# Nanobody interface with a DUF3240 domain-containing protein

The surface that the nanobody covers on this DUF3240 domain-containing protein from Pseudomonadota is formed by two helical stretches and the loop that follows the second. It mixes nonpolar side chains with charged ones and exposed backbone.

Target sequence: MNQSLLTLICPPSLERPISTWLLEHEKISGFTTKQAYGHGSKPDTLDLIEQVEGRKKQIVFQIHVTSEIAEVIINDLKKDFKGTDIHYWLVPVIAAGQLDQL

Starting nanobody sequence: QVQLVETGGGLVQAGGSLRLSCAASGSTSRIKAMGWFRQAPGKEREFVATIALIGDLIYYADSVKGRFTISRDNGKNMVYLQMHSLKPEDTAIYYCAAIRTYSLKDLERYDYWGQGTQVTVSS

Predicted structure:
Amino acid sequence: MNQSLLTLICPPSLERPISTWLLEHEKISGFTTKQAYGHGSKPDTLDLIEQVEGRKKQIVFQIHVTSEIAEVIINDLKKDFKGTDIHYWLVPVIAAGQLDQL
Amino acid sequence: QVQLVETGGGLVQAGGSLRLSCAASGSTSRIKAMGWFRQAPGKEREFVATIALIGDLIYYADSVKGRFTISRDNGKNMVYLQMHSLKPEDTAIYYCAAIRTYSLKDLERYDYWGQGTQVTVSS
């Protein structure tokens, strides 16, 4: 069974749409979000403060699922979020567990 | 089934303002966003503005940025388009539309459409 970490990067305006969408997706047991700053963003996507600082506020989603489910999520995102500023990648998970099972 | 009803269209001189309203009724729980499209005589229907019903996601067509403002009142299932600095080229039938995904600028993805309201801007 192959596990993956699906990472989504999006602007803050997409945080609630993506969160609500993920919670409606029956194959996802949960995900984690955090705030970050992206560097090297194109100038025409930055507001005035972002242009001065040279960085862009981002929301990072971390979704731990099987590799098969990750591909389903990616394909569904391509359909349901076409034209939005979402970047993604997959990272294989070598091992995962919960310590309350010790 | 969702029904969309537009109001607020009319005749206005160039430089004037209008406010369009769209009321949604029926089975609205799966709607993710509502927006406005317009169709001038002899032209294809085009995107104007759309707003997600959750969060802060808003898109405008380049031709209306800075002149039009879209807003929502979820308690009343209403979406509004405030139009300022109107130009003769804004003359069109304006359609309210609703979509069940976040592909908000893609006309082909909109599931529900209103009957439209005429906006006429005289020079």

Residues are numbered sequentially along each chain, without an antibody numbering scheme. All structures and binding effects here are computed, and none has been tested by experiment.

In the starting design, CDR1 residue Lys32 forms a salt bridge with target Glu24, while Ile54 and Leu57 of CDR2 rest on the helix bearing target Leu14, Arg16 and Thr20. CDR3 runs along target Lys79 to Lys82 and also touches target Pro17. Each variant is made from the current lead, initially the starting design, and compared with it.

## The CDR2 turn and the CDR3 core

Mutating glycine 55 to leucine in CDR2 gives a much lower predicted affinity. The glycine only grazes target Arg16, and with leucine the complex cannot be modeled reliably. The turn may need glycine's backbone freedom, or may lack room for a side chain.

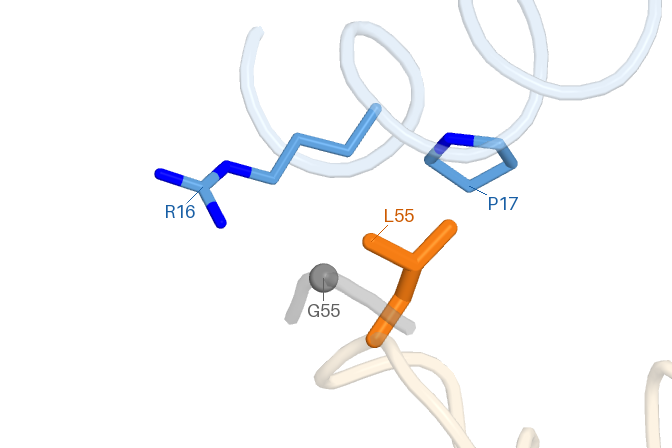
Glycine 55 to leucine near target Arg16 and Pro17, with the old residue in gray, the new side chain in orange and target residues in blue. In every panel, a dashed line is a polar contact in that particular model; only those that persist from model to model count as bonds in the text.

Two CDR3 mutations, tyrosine 102 to phenylalanine and arginine 109 to glutamate, are together predicted to strengthen binding. Phe102 keeps the tyrosine's packing against target Pro17 and Phe81 and its backbone hydrogen bond with target Asp80. Where Arg109 puts a positive charge beside target Lys82, Glu109 forms a salt bridge, and binder Ser103 gains hydrogen bonds to the backbone of target Asp80 and Phe81. Replacing repulsion with attraction is a plausible cause, although neither mutation is tested alone. This variant becomes the current lead.

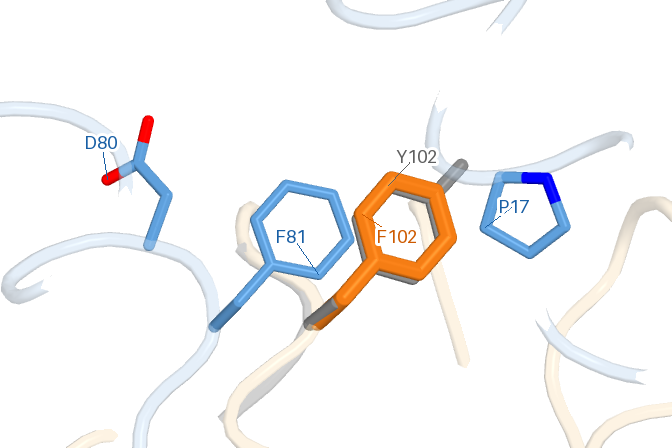
Tyrosine 102 to phenylalanine, with target Pro17, Asp80 and Phe81.

Predicted affinity is lower when leucine 57 in CDR2 is changed to isoleucine. Leucine packs against target Leu14, and isoleucine reaches Ser13 and Pro17 as well, but the salt bridge from binder Glu109 to target Lys82 disappears. The different branching may shift how the nanobody sits, so touching more of the helix need not mean a better fit.

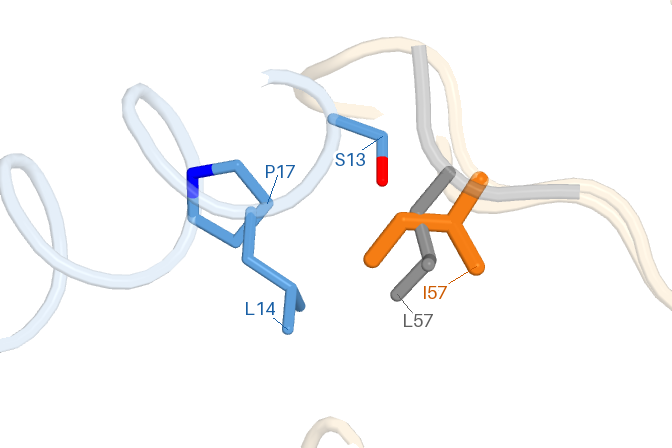
Leucine 57 to isoleucine, with target Ser13, Leu14 and Pro17.

Serine 103 to threonine, in CDR3, is predicted to weaken binding sharply. The serine hydrogen-bonds to the target backbone from Lys79 through Lys82, and its own backbone pairs with that of Asp80. Threonine still lies against Asp80, Phe81 and Lys82 but makes none of these bonds, and the Glu109 salt bridge is lost too. Its extra methyl group probably keeps the hydroxyl from settling into the end of the target helix.

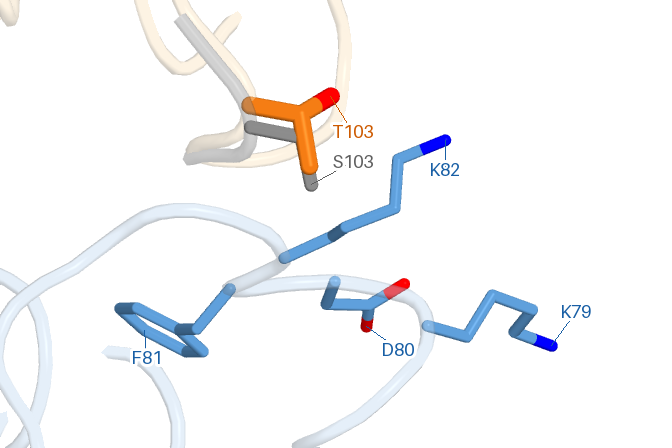
Serine 103 to threonine, with target Lys79, Asp80, Phe81 and Lys82.

## CDR2 side chains

With leucine 57 mutated to tryptophan, predicted affinity is far lower. The leucine's contact with target Leu14 gives way to a model with no dependable binding position. Taken with the isoleucine variant, this suggests a site sensitive to both size and shape, where being hydrophobic is not enough.

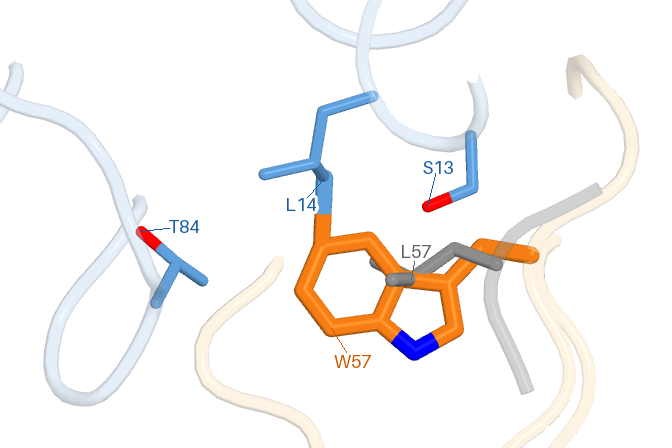
Leucine 57 to tryptophan, with target Ser13, Leu14 and Thr84.

Changing isoleucine 54 to leucine is predicted to weaken binding. Both side chains lie against target Arg16 and Thr20, so the contacts do not explain the difference. Isoleucine's branch close to the backbone may suit this loop better.

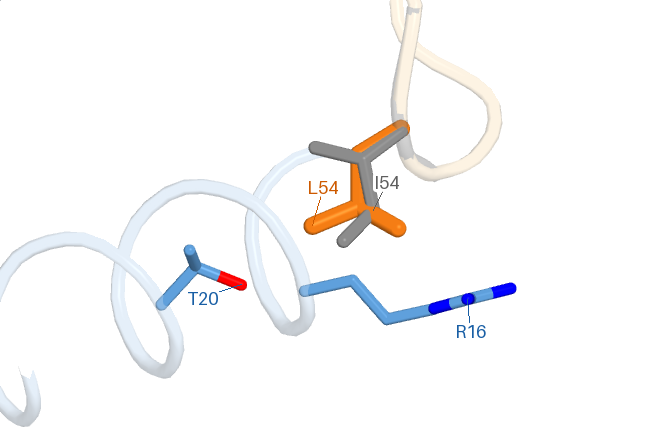
Isoleucine 54 to leucine, with target Arg16 and Thr20.

For tyrosine 59 to asparagine, predicted affinity is lower. The tyrosine only brushes target Gly83 and Thr84, and asparagine makes no lasting contact. In CDR3, Ser103 loses its hydrogen bond to the backbone of target Phe81, and Glu109 its salt bridge to target Lys82. The aromatic ring may therefore help by supporting the neighboring loop. The current lead keeps its original CDR2.

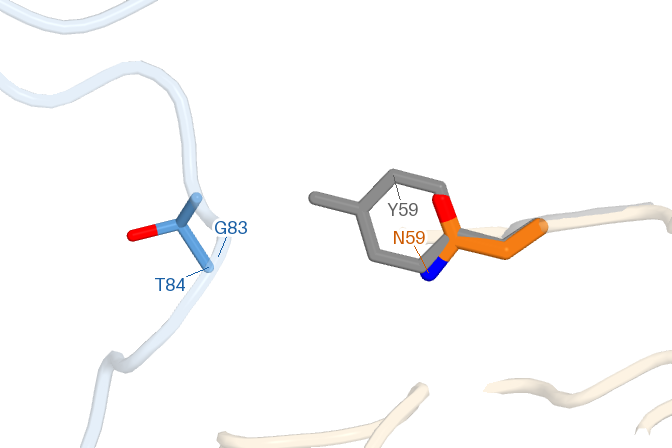
Tyrosine 59 to asparagine, with target Gly83 and Thr84.

## CDR3 at target Phe81 and Lys82

Mutating phenylalanine 102 to serine is predicted to weaken binding greatly. The ring spans target Pro17 and Phe81, one from each part of the site, and without it no convincing complex emerges. A small polar side chain presumably leaves this nonpolar patch uncovered.

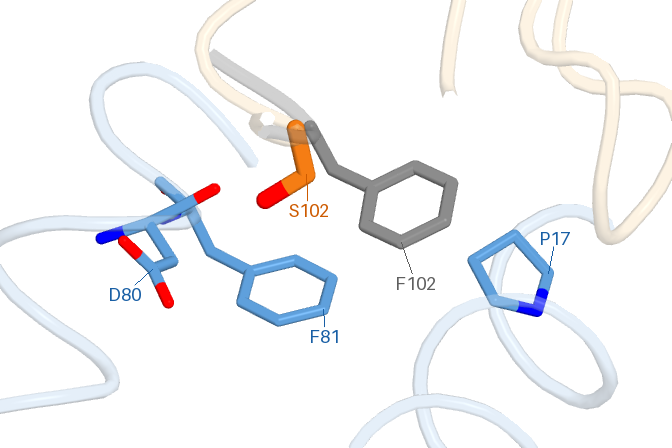
Phenylalanine 102 to serine, with the variant overlaid on the earlier design's pose beside target Pro17, Asp80 and Phe81.

Aspartate 106 to glutamine gives a higher predicted affinity. The aspartate forms a salt bridge with target Lys82, whereas the longer, neutral glutamine packs against that lysine. With binder Glu109 already supplying a countercharge, another acid may add too little to repay the cost of shedding its water. Gln106 is carried forward in the current lead.

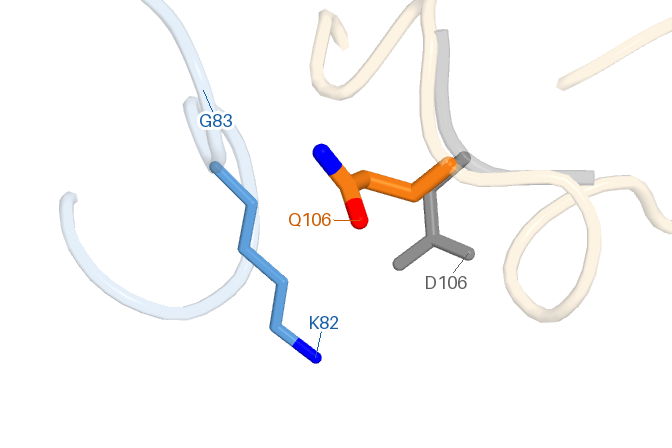
Aspartate 106 to glutamine, with target Lys82 and Gly83.

## The rim of the interface

When isoleucine 54 to glutamine is combined with aspartate 56 to tyrosine in CDR2, predicted affinity is much lower. Ile54 packs against target Arg16 and Thr20, but glutamine retains only a glancing contact with Arg16. Position 56 just skims target Ser13 with either side chain. The lost nonpolar packing is a likely contributor, though the tyrosine's share cannot be separated out.

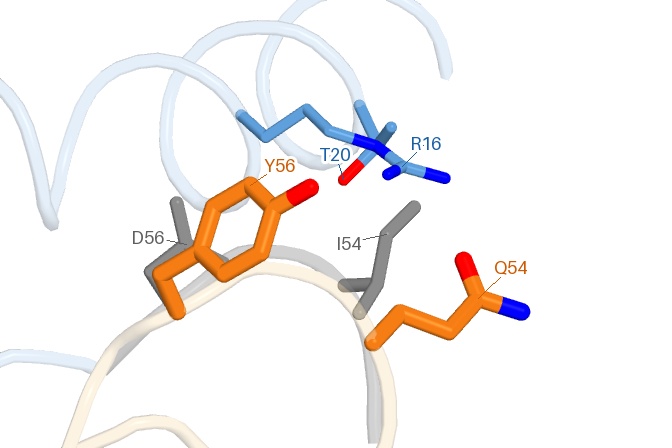
Isoleucine 54 to glutamine and aspartate 56 to tyrosine, with target Arg16 and Thr20.

In CDR3, leucine 104 to phenylalanine is predicted to weaken binding considerably. Leucine makes only marginal contact with target Lys82, and phenylalanine has no consistent target partner. Elsewhere, binder Phe102 picks up target Trp21 while binder Leu57 loses target Leu14. The rigid ring may alter how the loops pack together and so tilt the binding face.

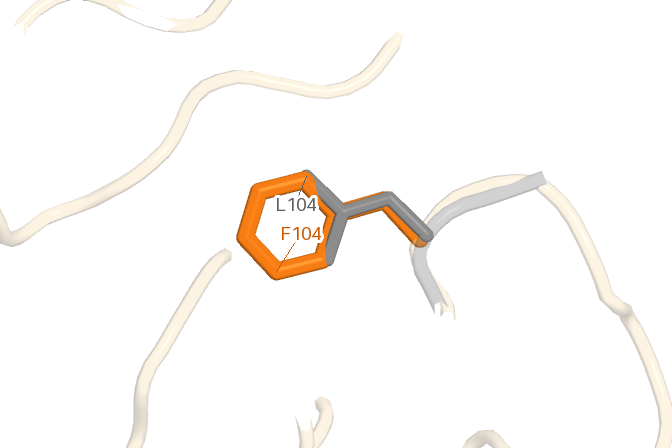
Leucine 104 to phenylalanine, with no target residue near enough to show.

Predicted affinity is higher with leucine 104 mutated to methionine. Methionine also gives up the faint contact with target Lys82, but neighboring binder Lys105 gains a hydrogen bond to the backbone of target Gly83. The effect appears indirect: a flexible, unbranched side chain may let CDR3 settle in a way that a ring does not. Met104 joins the current lead.

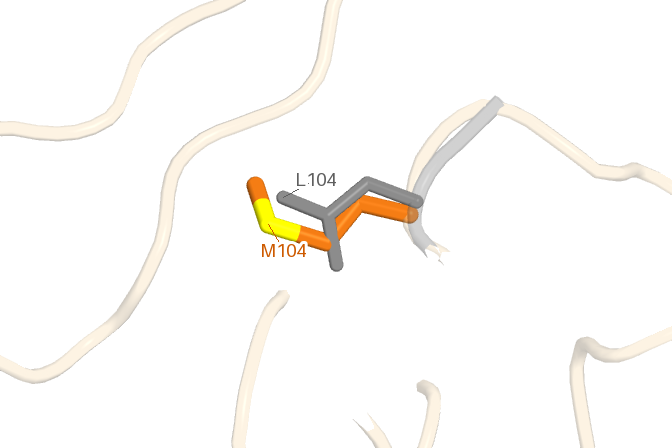
Leucine 104 to methionine, with no target residue within drawing distance.

Pairing glycine 55 to glutamine with tyrosine 59 to valine leaves predicted affinity far lower. In the current lead, Gly55 lightly touches target Arg16, and Tyr59 does the same with target Leu14 and Thr84. The variant has no reliable bound model. Other single mutations at both positions are also unfavorable, so either change or both could be responsible.

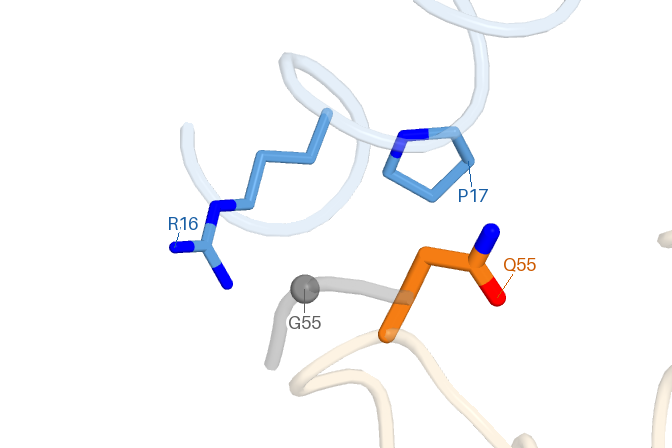
Glycine 55 to glutamine, with target Arg16 and Pro17.

## Around target Pro17 and Asp80

Threonine 101 to tyrosine, in CDR3, is predicted to weaken binding severely. Threonine sits against target Asp80, and with tyrosine the nanobody finds no well-defined position on the target. A large ring probably cannot fit so close to where the two backbones pair.

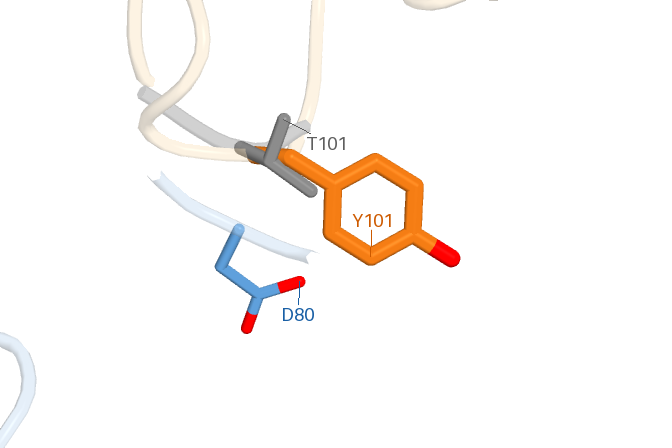
Threonine 101 to tyrosine, with the variant overlaid on the earlier design's pose beside target Asp80.

With isoleucine 54 to valine and threonine 101 to asparagine together, predicted affinity is essentially unchanged. Val54 packs against target Pro17 in place of Arg16 and Thr20. Asn101 keeps the threonine's packing against target Asp80 and adds a hydrogen bond to it. Both mutations may be neutral, or one may offset the other, and the current lead is retained.

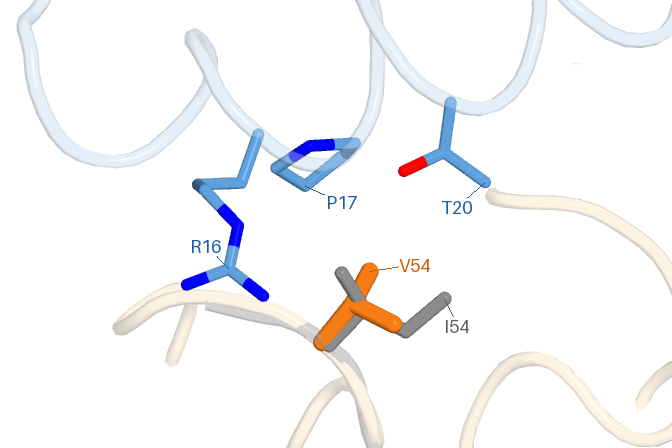
Isoleucine 54 to valine, with target Arg16, Pro17 and Thr20.

The combination of aspartate 56 to tyrosine and phenylalanine 102 to tryptophan is predicted to weaken binding greatly. Tyr56 packs against target Ser13, which aspartate hardly reaches. Trp102 preserves the contacts with target Pro17 and Phe81 and the backbone bond with Asp80, and extends to Trp21. These added contacts do not account for the result. Tyr56 also appears in the unfavorable variant with Gln54, but it is never tested alone, so the cause remains open.

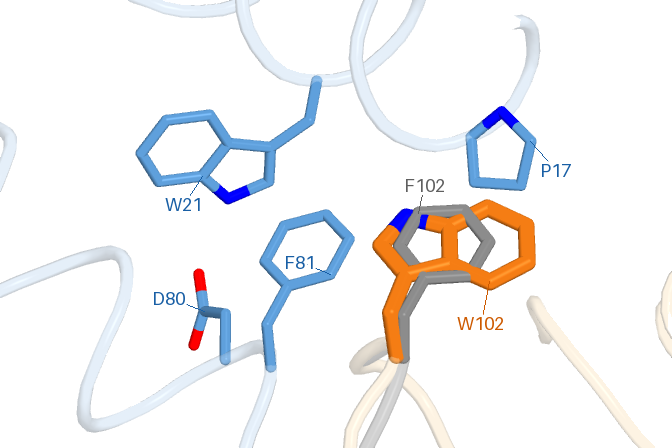
Phenylalanine 102 to tryptophan, with target Pro17, Trp21, Asp80 and Phe81.

## The resulting interface

The best design carries tyrosine 102 to phenylalanine, leucine 104 to methionine, aspartate 106 to glutamine and arginine 109 to glutamate, all in CDR3. Its interface is modeled with confidence, and its predicted affinity is much higher than that of the starting design.

Final nanobody sequence: QVQLVETGGGLVQAGGSLRLSCAASGSTSRIKAMGWFRQAPGKEREFVATIALIGDLIYYADSVKGRFTISRDNGKNMVYLQMHSLKPEDTAIYYCAAIRTFSMKQLEEYDYWGQGTQVTVSS

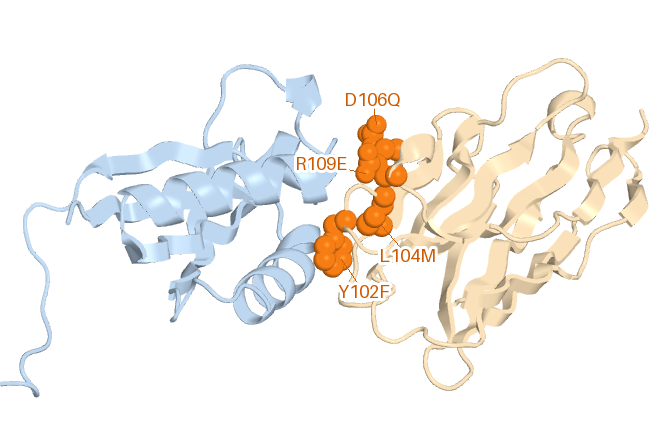
The whole final complex, with the target in pale blue, the nanobody in pale orange and the side chains that differ from the start as orange spheres.

The predictions favor a CDR3 that fits closely against target Lys79 to Gly83. Binder position 102 calls for a phenylalanine-sized ring over target Pro17 and Phe81, position 103 for serine to bond with the target backbone, and position 101 for a compact side chain against target Asp80. Around target Lys82, the preferred arrangement is glutamate at 109 with neutral glutamine at 106. Flexible methionine is favored at 104, beside the hydrogen bond from binder Lys105 to target Gly83.

On the other helix, the models favor isoleucine at binder position 54, possibly valine, and leucine at 57 against target Ser13, Leu14 and Pro17. Binder Gly55 and Tyr59 are worth keeping despite their faint contacts. The salt bridge from binder Lys32 to target Glu24 persists, although no variant tests its value.

The changes to avoid, by these predictions, are large aromatic side chains at 57, 101 or 104, a bulky replacement for Gly55, loss of the ring at 59 or 102, and even an added methyl group at 103. Tyrosine at 56 and a positive charge at 109 are also suspect, though neither is isolated.